# Editing a minibinder against a minor tail protein

This site on the minor tail protein posed a mixed chemical problem. Built mostly from loops, it set hydrophobic side chains among charged residues and polar backbone groups, which are costly to take out of water unless they find new partners.

Target sequence: MSTVRKYRKKPVEIEAIQLGIFNTEAVEEFVGGDLGRHPEGGLVIATLEGPMRASLHDYIIKGVAGEFYPCKPDIFHQTYLEVSE

Starting minibinder, 76 residues: ESREEKKEKLDRYLEYNLERVLQRNGIPFTLDAEIVEDEEFMSKLLSEIQTEFPMDEELQREFIKQFRDFYRAQRA

In silico complex, binder last:
């Protein structure tokens, strides 16, 4: 009979860029191409679960498999620390 | 301080303060392409930002352009 077991996620480093009003070209370079614009502002990120809106100041994360997705700033700050090496 | 460093600081200022500035001035919570084309809105927004984050004329013009471009539905 299966029981609940504890697992610890392997530590990984990811790359991310925070979307600002002055850096949309850098964000597009990071994801590898021009991105669509959302009618209410922001960029449209093609994710594994479909298109998602990135709002101003969201982080665009490149996952370990090379997939891109947006992350809210407060969630990002709770989840990641900047690597300084 | 380089121009790029000033822009980065402005983006950080906006991250921490834009919602407060909009709310204090009775501006809609949701920005869109229509409101950012309104000259009274942009003038008031710029004036409020300027009191806390001084910008020269060139940076002001670039801010207005980039802020509008961000909310426009189609990239030119």
């Amino acid at each position: 009979m299966s029981t609940v077991r504890k697992y610890r996620k392997k530590p990984v480093e990811i790359e991310a860029i925070q979307l600002g009003i002055f850096n949309t070209e850098a964000v597009e370079e990071f994801v590898g191409g021009d991105l669509g614009r959302h009618p209410e502002g922001g960029l449209v990120i093609a994710t594994l679960e479909g298109p998602m809106r990135a709002s101003l100041h969201d982080y665009i994360i490149k996952g370990v498999a090379g997939e891109f997705y947006p992350c809210k700033p407060d969630i990002f700050h709770q989840t990641y620390l900047e690597v300084s090496e | 301080e380089s121009r790029e460093e000033k822009k980065e600081k402005l983006d950080r200022y906006l991250e921490y303060n834009l919602e407060r500035v909009l709310q204090r001035n009775g501006i809609p919570f949701t920005l869109d392409a229509e409101i950012v084309e309104d000259e009274e809105f942009m003038s008031k927004l710029l004036s409020e930002i300027q009191t806390e984050f001084p910008m020269d004329e060139e940076l002001q013009r670039e801010f207005i352009k980039q802020f509008r471009d961000f909310y426009r539905a189609q990239r030119a």

Nothing was measured experimentally; all structures and binding effects were computational predictions. Each candidate was made by editing the incumbent, the best binder so far, and was compared with it.

## 1. D11F and L31E

Binder D11, in helix 1, lay against target G20 and I21 and hydrogen-bonded to the backbone of target I21 and F22. Binder loop residue L31 grazed target E40. In silico, affinity declined sharply relative to the starting design. No reliable pose emerged. Phenylalanine cannot make aspartate's hydrogen bonds, a plausible cause, although L31E may have contributed.

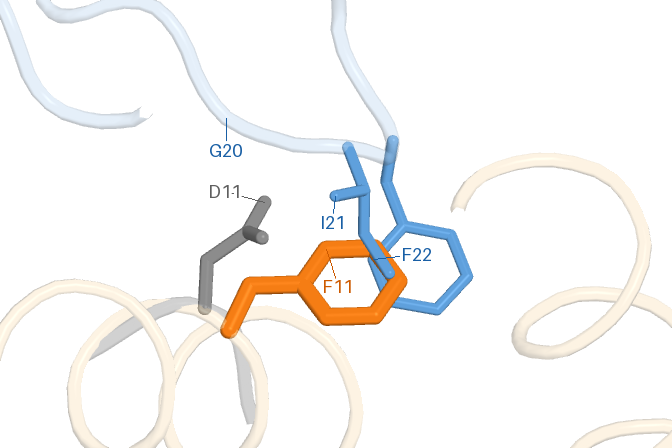
D11F overlaid on the earlier pose, with the old side chain gray, the new one orange and target G20, I21 and F22 blue. Only one of the repeated predictions is pictured each time, with dashes for its possible hydrogen bonds; the text follows the consensus of the predictions, so the two can differ.

## 2. L31K

Binder L31, marginally in contact with target E40, became lysine. Relative to the incumbent, this weakened the predicted association. K31 only brushed target E40 and R53, while binder Q74 gained contact with target R37. These contacts did not clearly explain the loss.

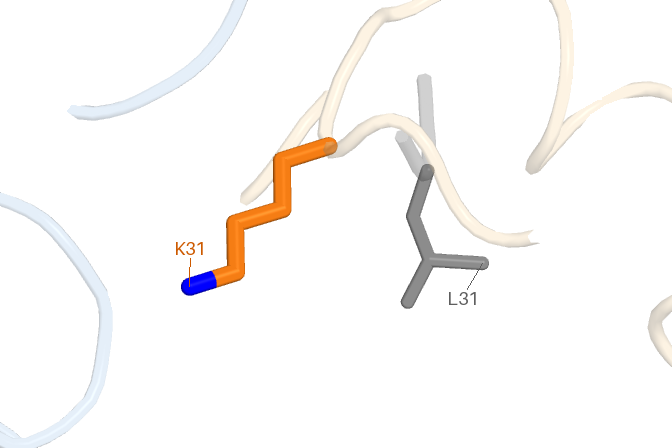
L31K, with no target residue near enough to draw.

## 3. K7H and V21I

In binder helix 1, K7 rested on target F22, while V21 had no stable target contact. With these edits, the binder was predicted to bind more strongly, and it became the incumbent. H7 still met target F22, binder I21 found no steady partner, and binder F63 lost its contact with F22. Histidine's ring may suit an aromatic neighbour, or isoleucine may have helped internal packing; neither edit was isolated.

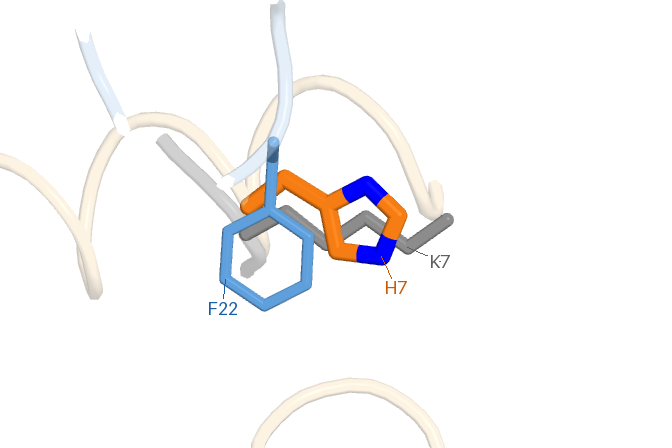
K7H beside target F22.

## 4. F67Y

Binder F67, in helix 4, leaned on target I21. The tyrosine variant's computed affinity declined relative to the incumbent. Y67 kept that contact, and binder F70 reached target S55. The added hydroxyl probably fitted poorly in hydrophobic surroundings.

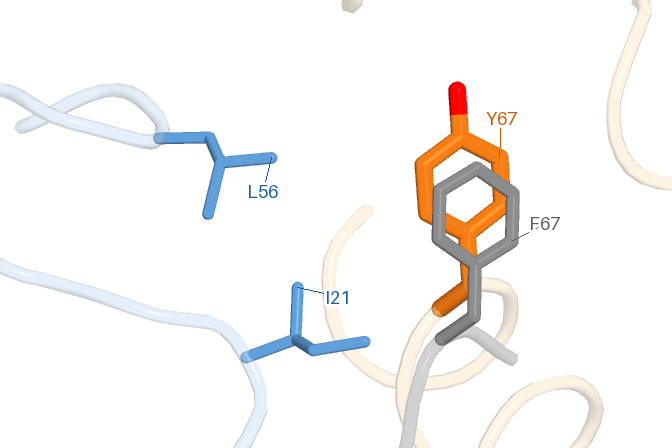
F67Y with target I21 and L56.

## 5. L18Y and F70L

Binder L18, in helix 1, skimmed target L56. Binder F70, in helix 4, nestled among target L19, I21, G42 and L56, sharing a backbone hydrogen bond with G42. Together, the edits weakened the modelled association.

Y18 engaged target L56 and H57, while L70 kept the backbone bond but exchanged target I21 for L43. Binder L14 also lost target I21, and binder E15 lost target H57. Poorer coverage of target I21 may have mattered, though either edit could have been responsible.

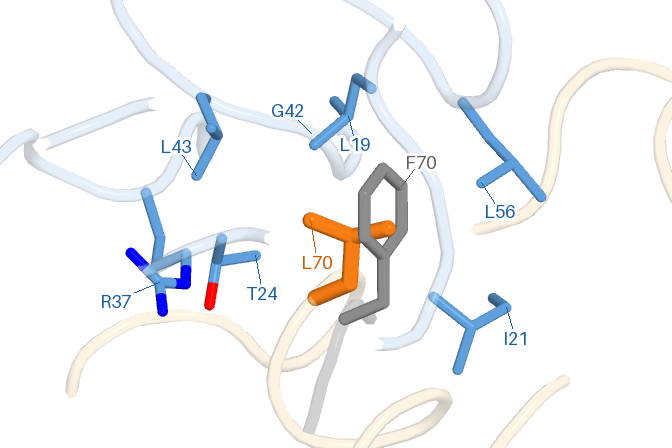
F70L among target L19, I21, G42, L43 and L56.

## 6. E62I

Binder E62, in helix 4, just reached target F22. With isoleucine there, the binder was expected to bind less strongly. Yet I62 settled against F22, and binder Q66 gained a hydrogen bond to the backbone of target I21. The added contacts left the decline unexplained.

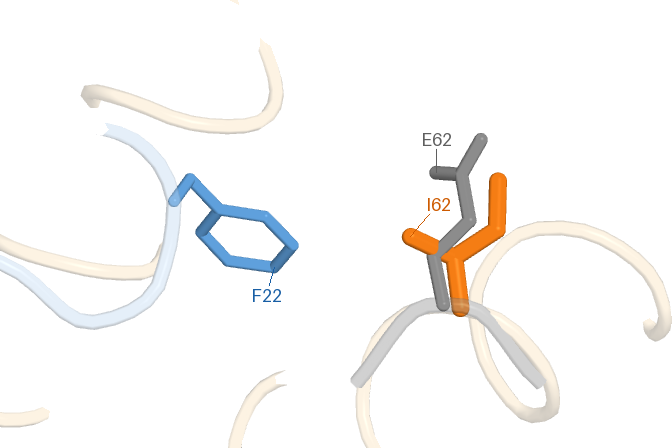
E62I beside target F22.

## 7. E15A

Binder E15, in helix 1, hydrogen-bonded to target Q18 and met target H57 through packing and a backbone hydrogen bond. In silico, the alanine variant's affinity improved over the incumbent, and E15A was carried forward. A15 gave up the hydrogen bonds but stayed against H57. Binder L18 gained contact with target H57, and binder E62 with target F22. A smaller side chain may have let the helix seat more closely.

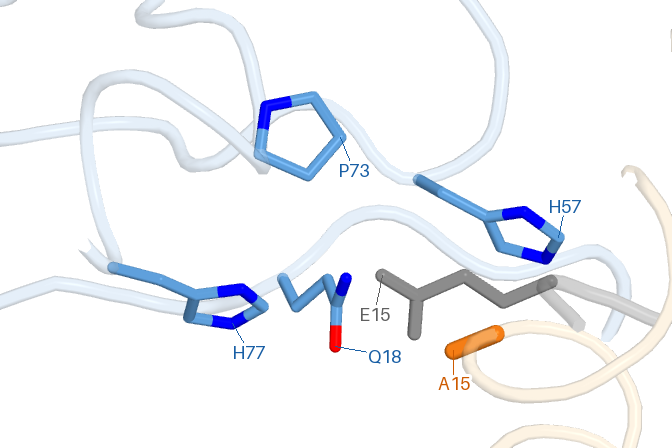
E15A with target Q18, H57, P73 and H77.

## 8. Y71K

Binder Y71, in helix 4, lightly touched target P39, E40, G41 and L56. Relative to the incumbent, lysine weakened the predicted association. K71 retained only glancing contact with E40 and G41 and formed no salt bridge. The broad ring may have covered this target loop better.

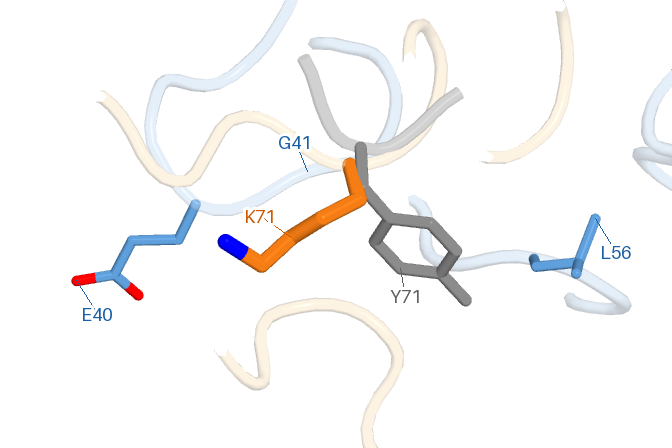
Y71K near target E40, G41 and L56.

## 9. H7I and Q66I

Binder H7 contacted target F22, and binder Q66, in helix 4, lay across target I21 and F22. With both changed to isoleucine, the binder was predicted to bind much less strongly. Both positions kept their partners, but binder L14 and F63 lost target I21, with F63 shifting to F22. Branching near the backbone at either position may have disturbed how the helices enclosed these residues.

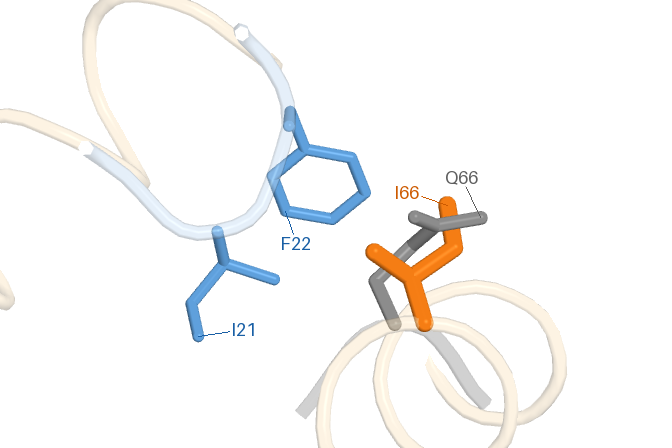
Q66I with target I21 and F22.

## 10. A15M and Q66P

Binder A15 sat against target H57, and binder Q66 against target I21 and F22. This candidate's computed affinity fell far below the incumbent's. M15 added contact with target Q18, but binder P66 and E62 lost target F22, and binder L14 lost target I21. Proline could have distorted helix 4, and methionine could have crowded helix 1.

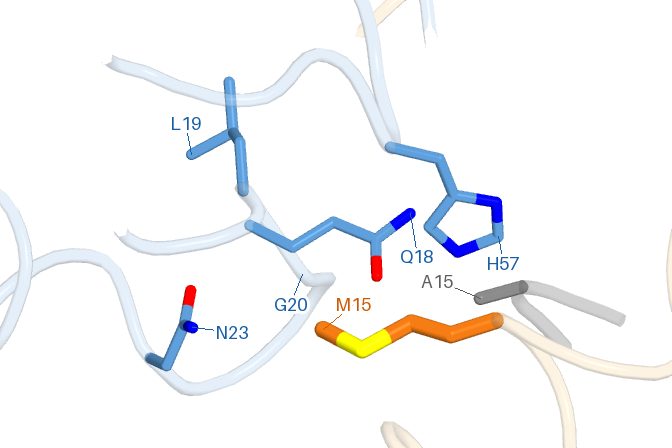
A15M with target Q18, L19, G20, N23 and H57.

## 11. F63L and D69E

In binder helix 4, F63 touched target I21, and D69 made a backbone hydrogen bond with target R37. The edits greatly weakened the predicted association. The complex could not be placed with confidence, leaving no contacts to interpret. Losing the aromatic ring may have undermined packing, but D69E could not be excluded.

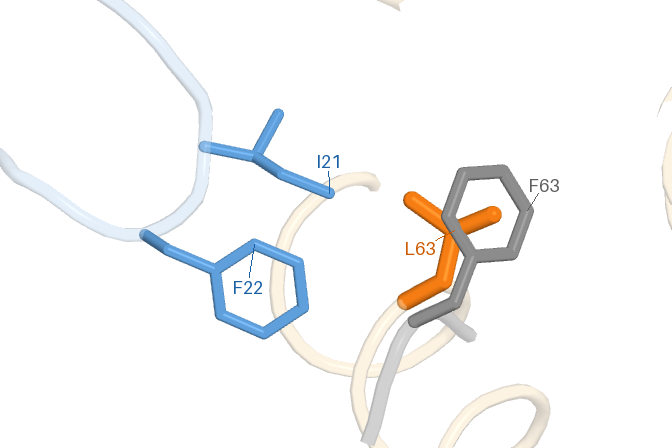
F63L overlaid on the earlier pose, with target I21 and F22.

## 12. L14Y and Y71W

Binder L14, in helix 1, pressed on target I21, while binder Y71 skirted target P39, E40, G41 and L56. So edited, the binder was expected to bind far less strongly. Its pose was uncertain. Both side chains grew, and either might have outgrown the available space.

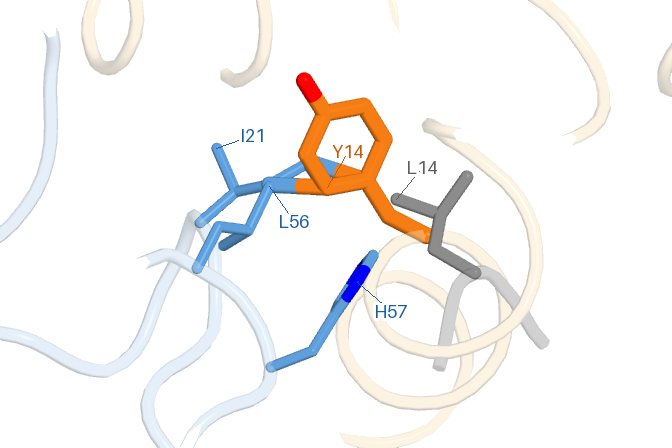
L14Y with target I21, L56 and H57.

## 13. A15L

Binder A15, adjoining target H57, became leucine. In silico, affinity dropped steeply relative to the incumbent. L15 met target G41 instead, and binder L18, E62 and Q66 lost target H57, F22 and I21, respectively. The binder had apparently shifted. Together with the glutamate and methionine variants, this suggested that position 15 had little room.

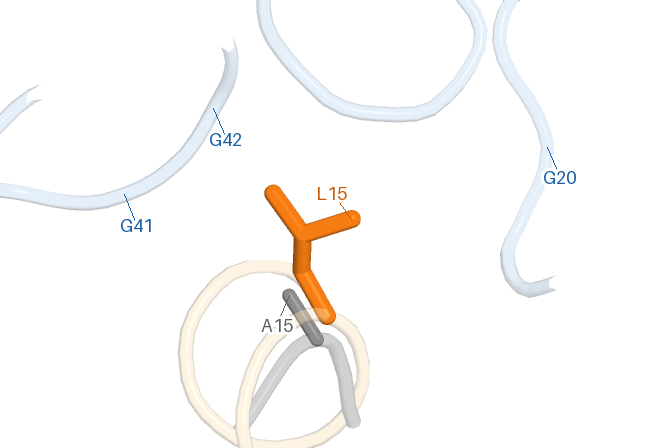
A15L with target G20, G41 and G42, the old binder overlaid on the new pose.

## 14. D32S and Q66A

Binder loop residue D32 grazed target E40, and binder Q66 spanned target I21 and F22. Relative to the incumbent, the edits strengthened the predicted association, and both were kept. S32 had no lasting target contact and A66 retained both partners, although binder E62 lost target F22. Serine may have relieved repulsion from E40, or compact, helix-favoring alanine may have suited the hydrophobic pair; their effects were not separated.

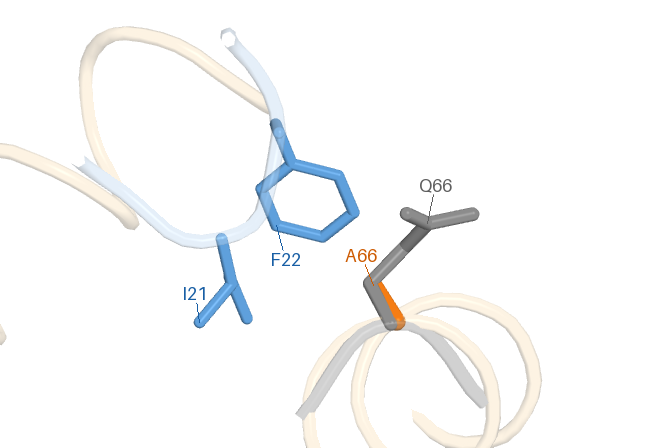
Q66A with target I21 and F22.

## 15. D11L

Binder D11 contacted target G20 and F22 and hydrogen-bonded to the backbone of target I21 and F22. With leucine there, the binder was predicted to bind much less strongly. As with phenylalanine, no dependable pose was found. This time the edit stood alone, supporting the inference that aspartate anchored the target loop by satisfying its backbone amides.

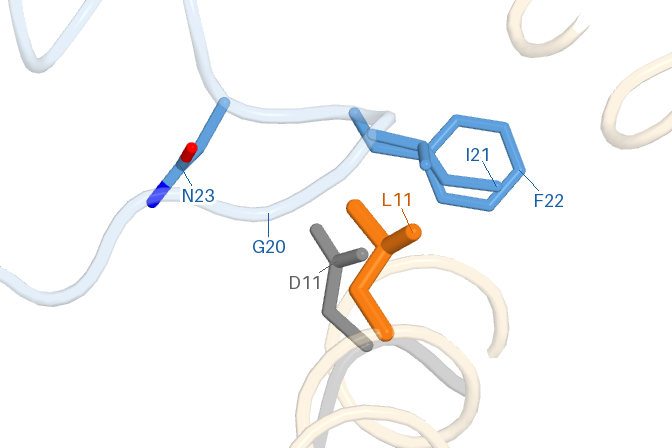
D11L overlaid on the earlier pose, with target G20, I21, F22 and N23.

## 16. K6R and Q74P

Binder K6, in helix 1, had no consistent target contact, and binder loop residue Q74 brushed target R37. Computed affinity was on par with that of the incumbent, which was retained. R6 found no partner, while P74 rested more fully on R37. That peripheral contact apparently added little.

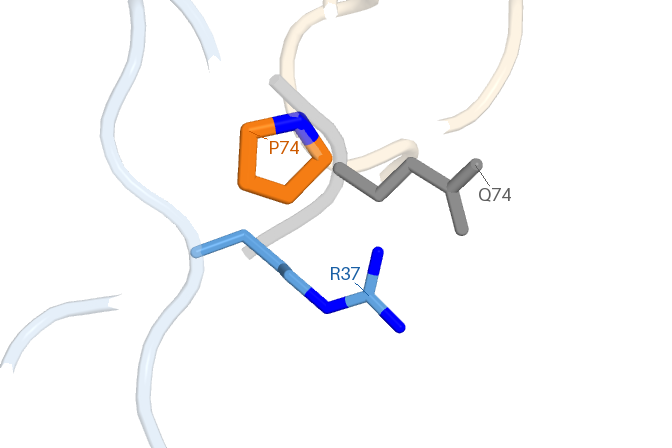
Q74P beside target R37.

## 17. I64V and K65R

Neither I64 nor K65, in binder helix 4, steadily touched the target. The edits did not appreciably alter the modelled association, and the incumbent stayed. Neither replacement engaged the target, although binder R75 came near the similarly charged target R37. Conservative changes away from the interface seemed to be tolerated.

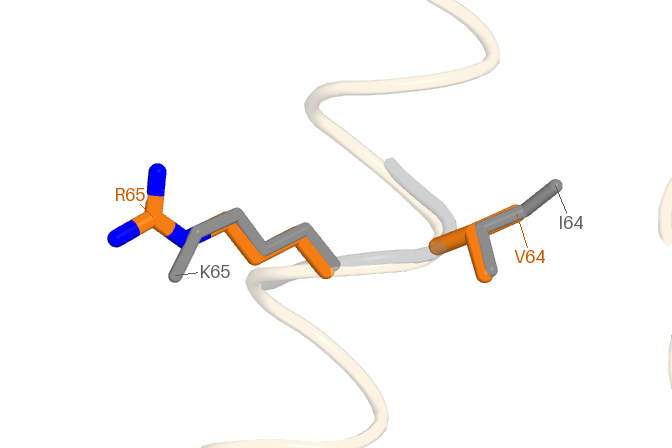
I64V and K65R, with no target residue near enough to draw.

## 18. F67M

Binder F67 lay against target I21. With methionine there, the binder was expected to bind about as strongly, and the edit was not kept. M67 preserved the contact, while binder F70 lost target S55. Given the tyrosine result, nonpolar character seemed to matter more here than an aromatic ring.

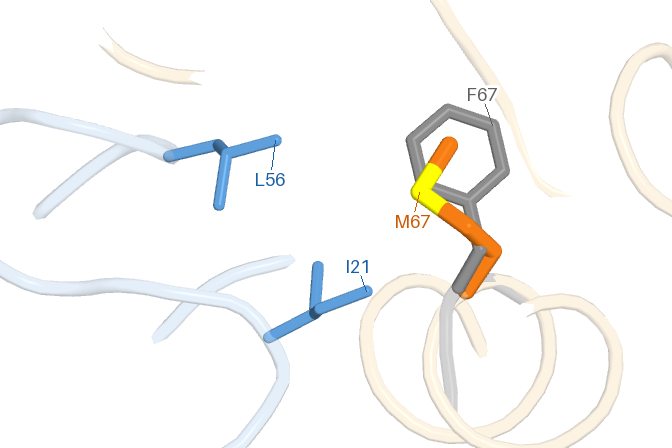
F67M with target I21 and L56.

## 19. H7F and A66D

Binder H7 met target F22, and binder A66 met target I21 and F22. In silico, affinity declined greatly relative to the incumbent. Both new residues touched F22, as did binder F63, but binder D66, L14 and F63 all lost target I21. A charge beside hydrophobic side chains was a plausible penalty, though the larger ring at position 7 could also have interfered.

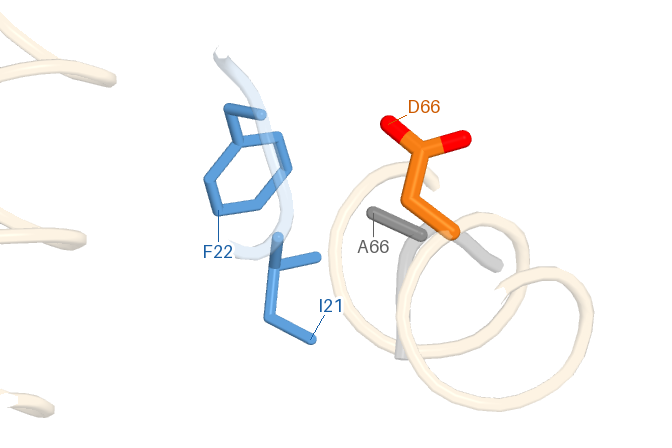
A66D with target I21 and F22.

## The final design

Candidate 14 was the best overall, carrying K7H, E15A, V21I, D32S and Q66A. It was predicted to bind far better than the starting design, with a confidently modelled interface.

Final sequence: ESREEKHEKLDRYLAYNLERILQRNGIPFTLSAEIVEDEEFMSKLLSEIQTEFPMDEELQREFIKAFRDFYRAQRA

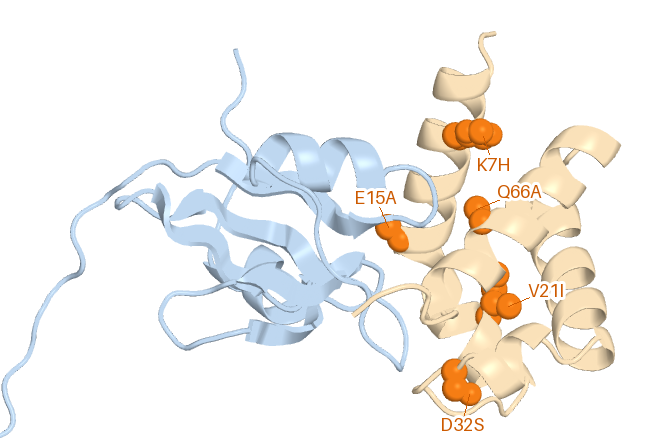
The final complex, with the target pale blue, the binder pale orange and side chains changed from the start as orange spheres.

## What this target wanted from a binder

The predictions favored enclosing target I21 and F22 between helices 1 and 4. Binder L14, F63, A66, F67 and F70 surrounded target I21, while binder H7, L10 and A66 met target F22. Binder D11 supplied hydrogen bonds to that loop's backbone, and binder F70 extended to target L19, S55 and L56, its own backbone bonding to target G42.

They favored aspartate at binder position 11, a small residue at 15 facing target H57, and a nonpolar one, phenylalanine or methionine, at 67. Histidine at 7, leucine at 14, alanine at 66 and phenylalanine at 63 and 70 were supported only by paired edits.

The predictions disfavored hydrophobic replacements at binder positions 11 and 62, bulk at 15, a hydroxyl at 67, and lysine at 31 or 71. Candidates that separated binder L14 from target I21 consistently fared worse, even when they gained contacts elsewhere.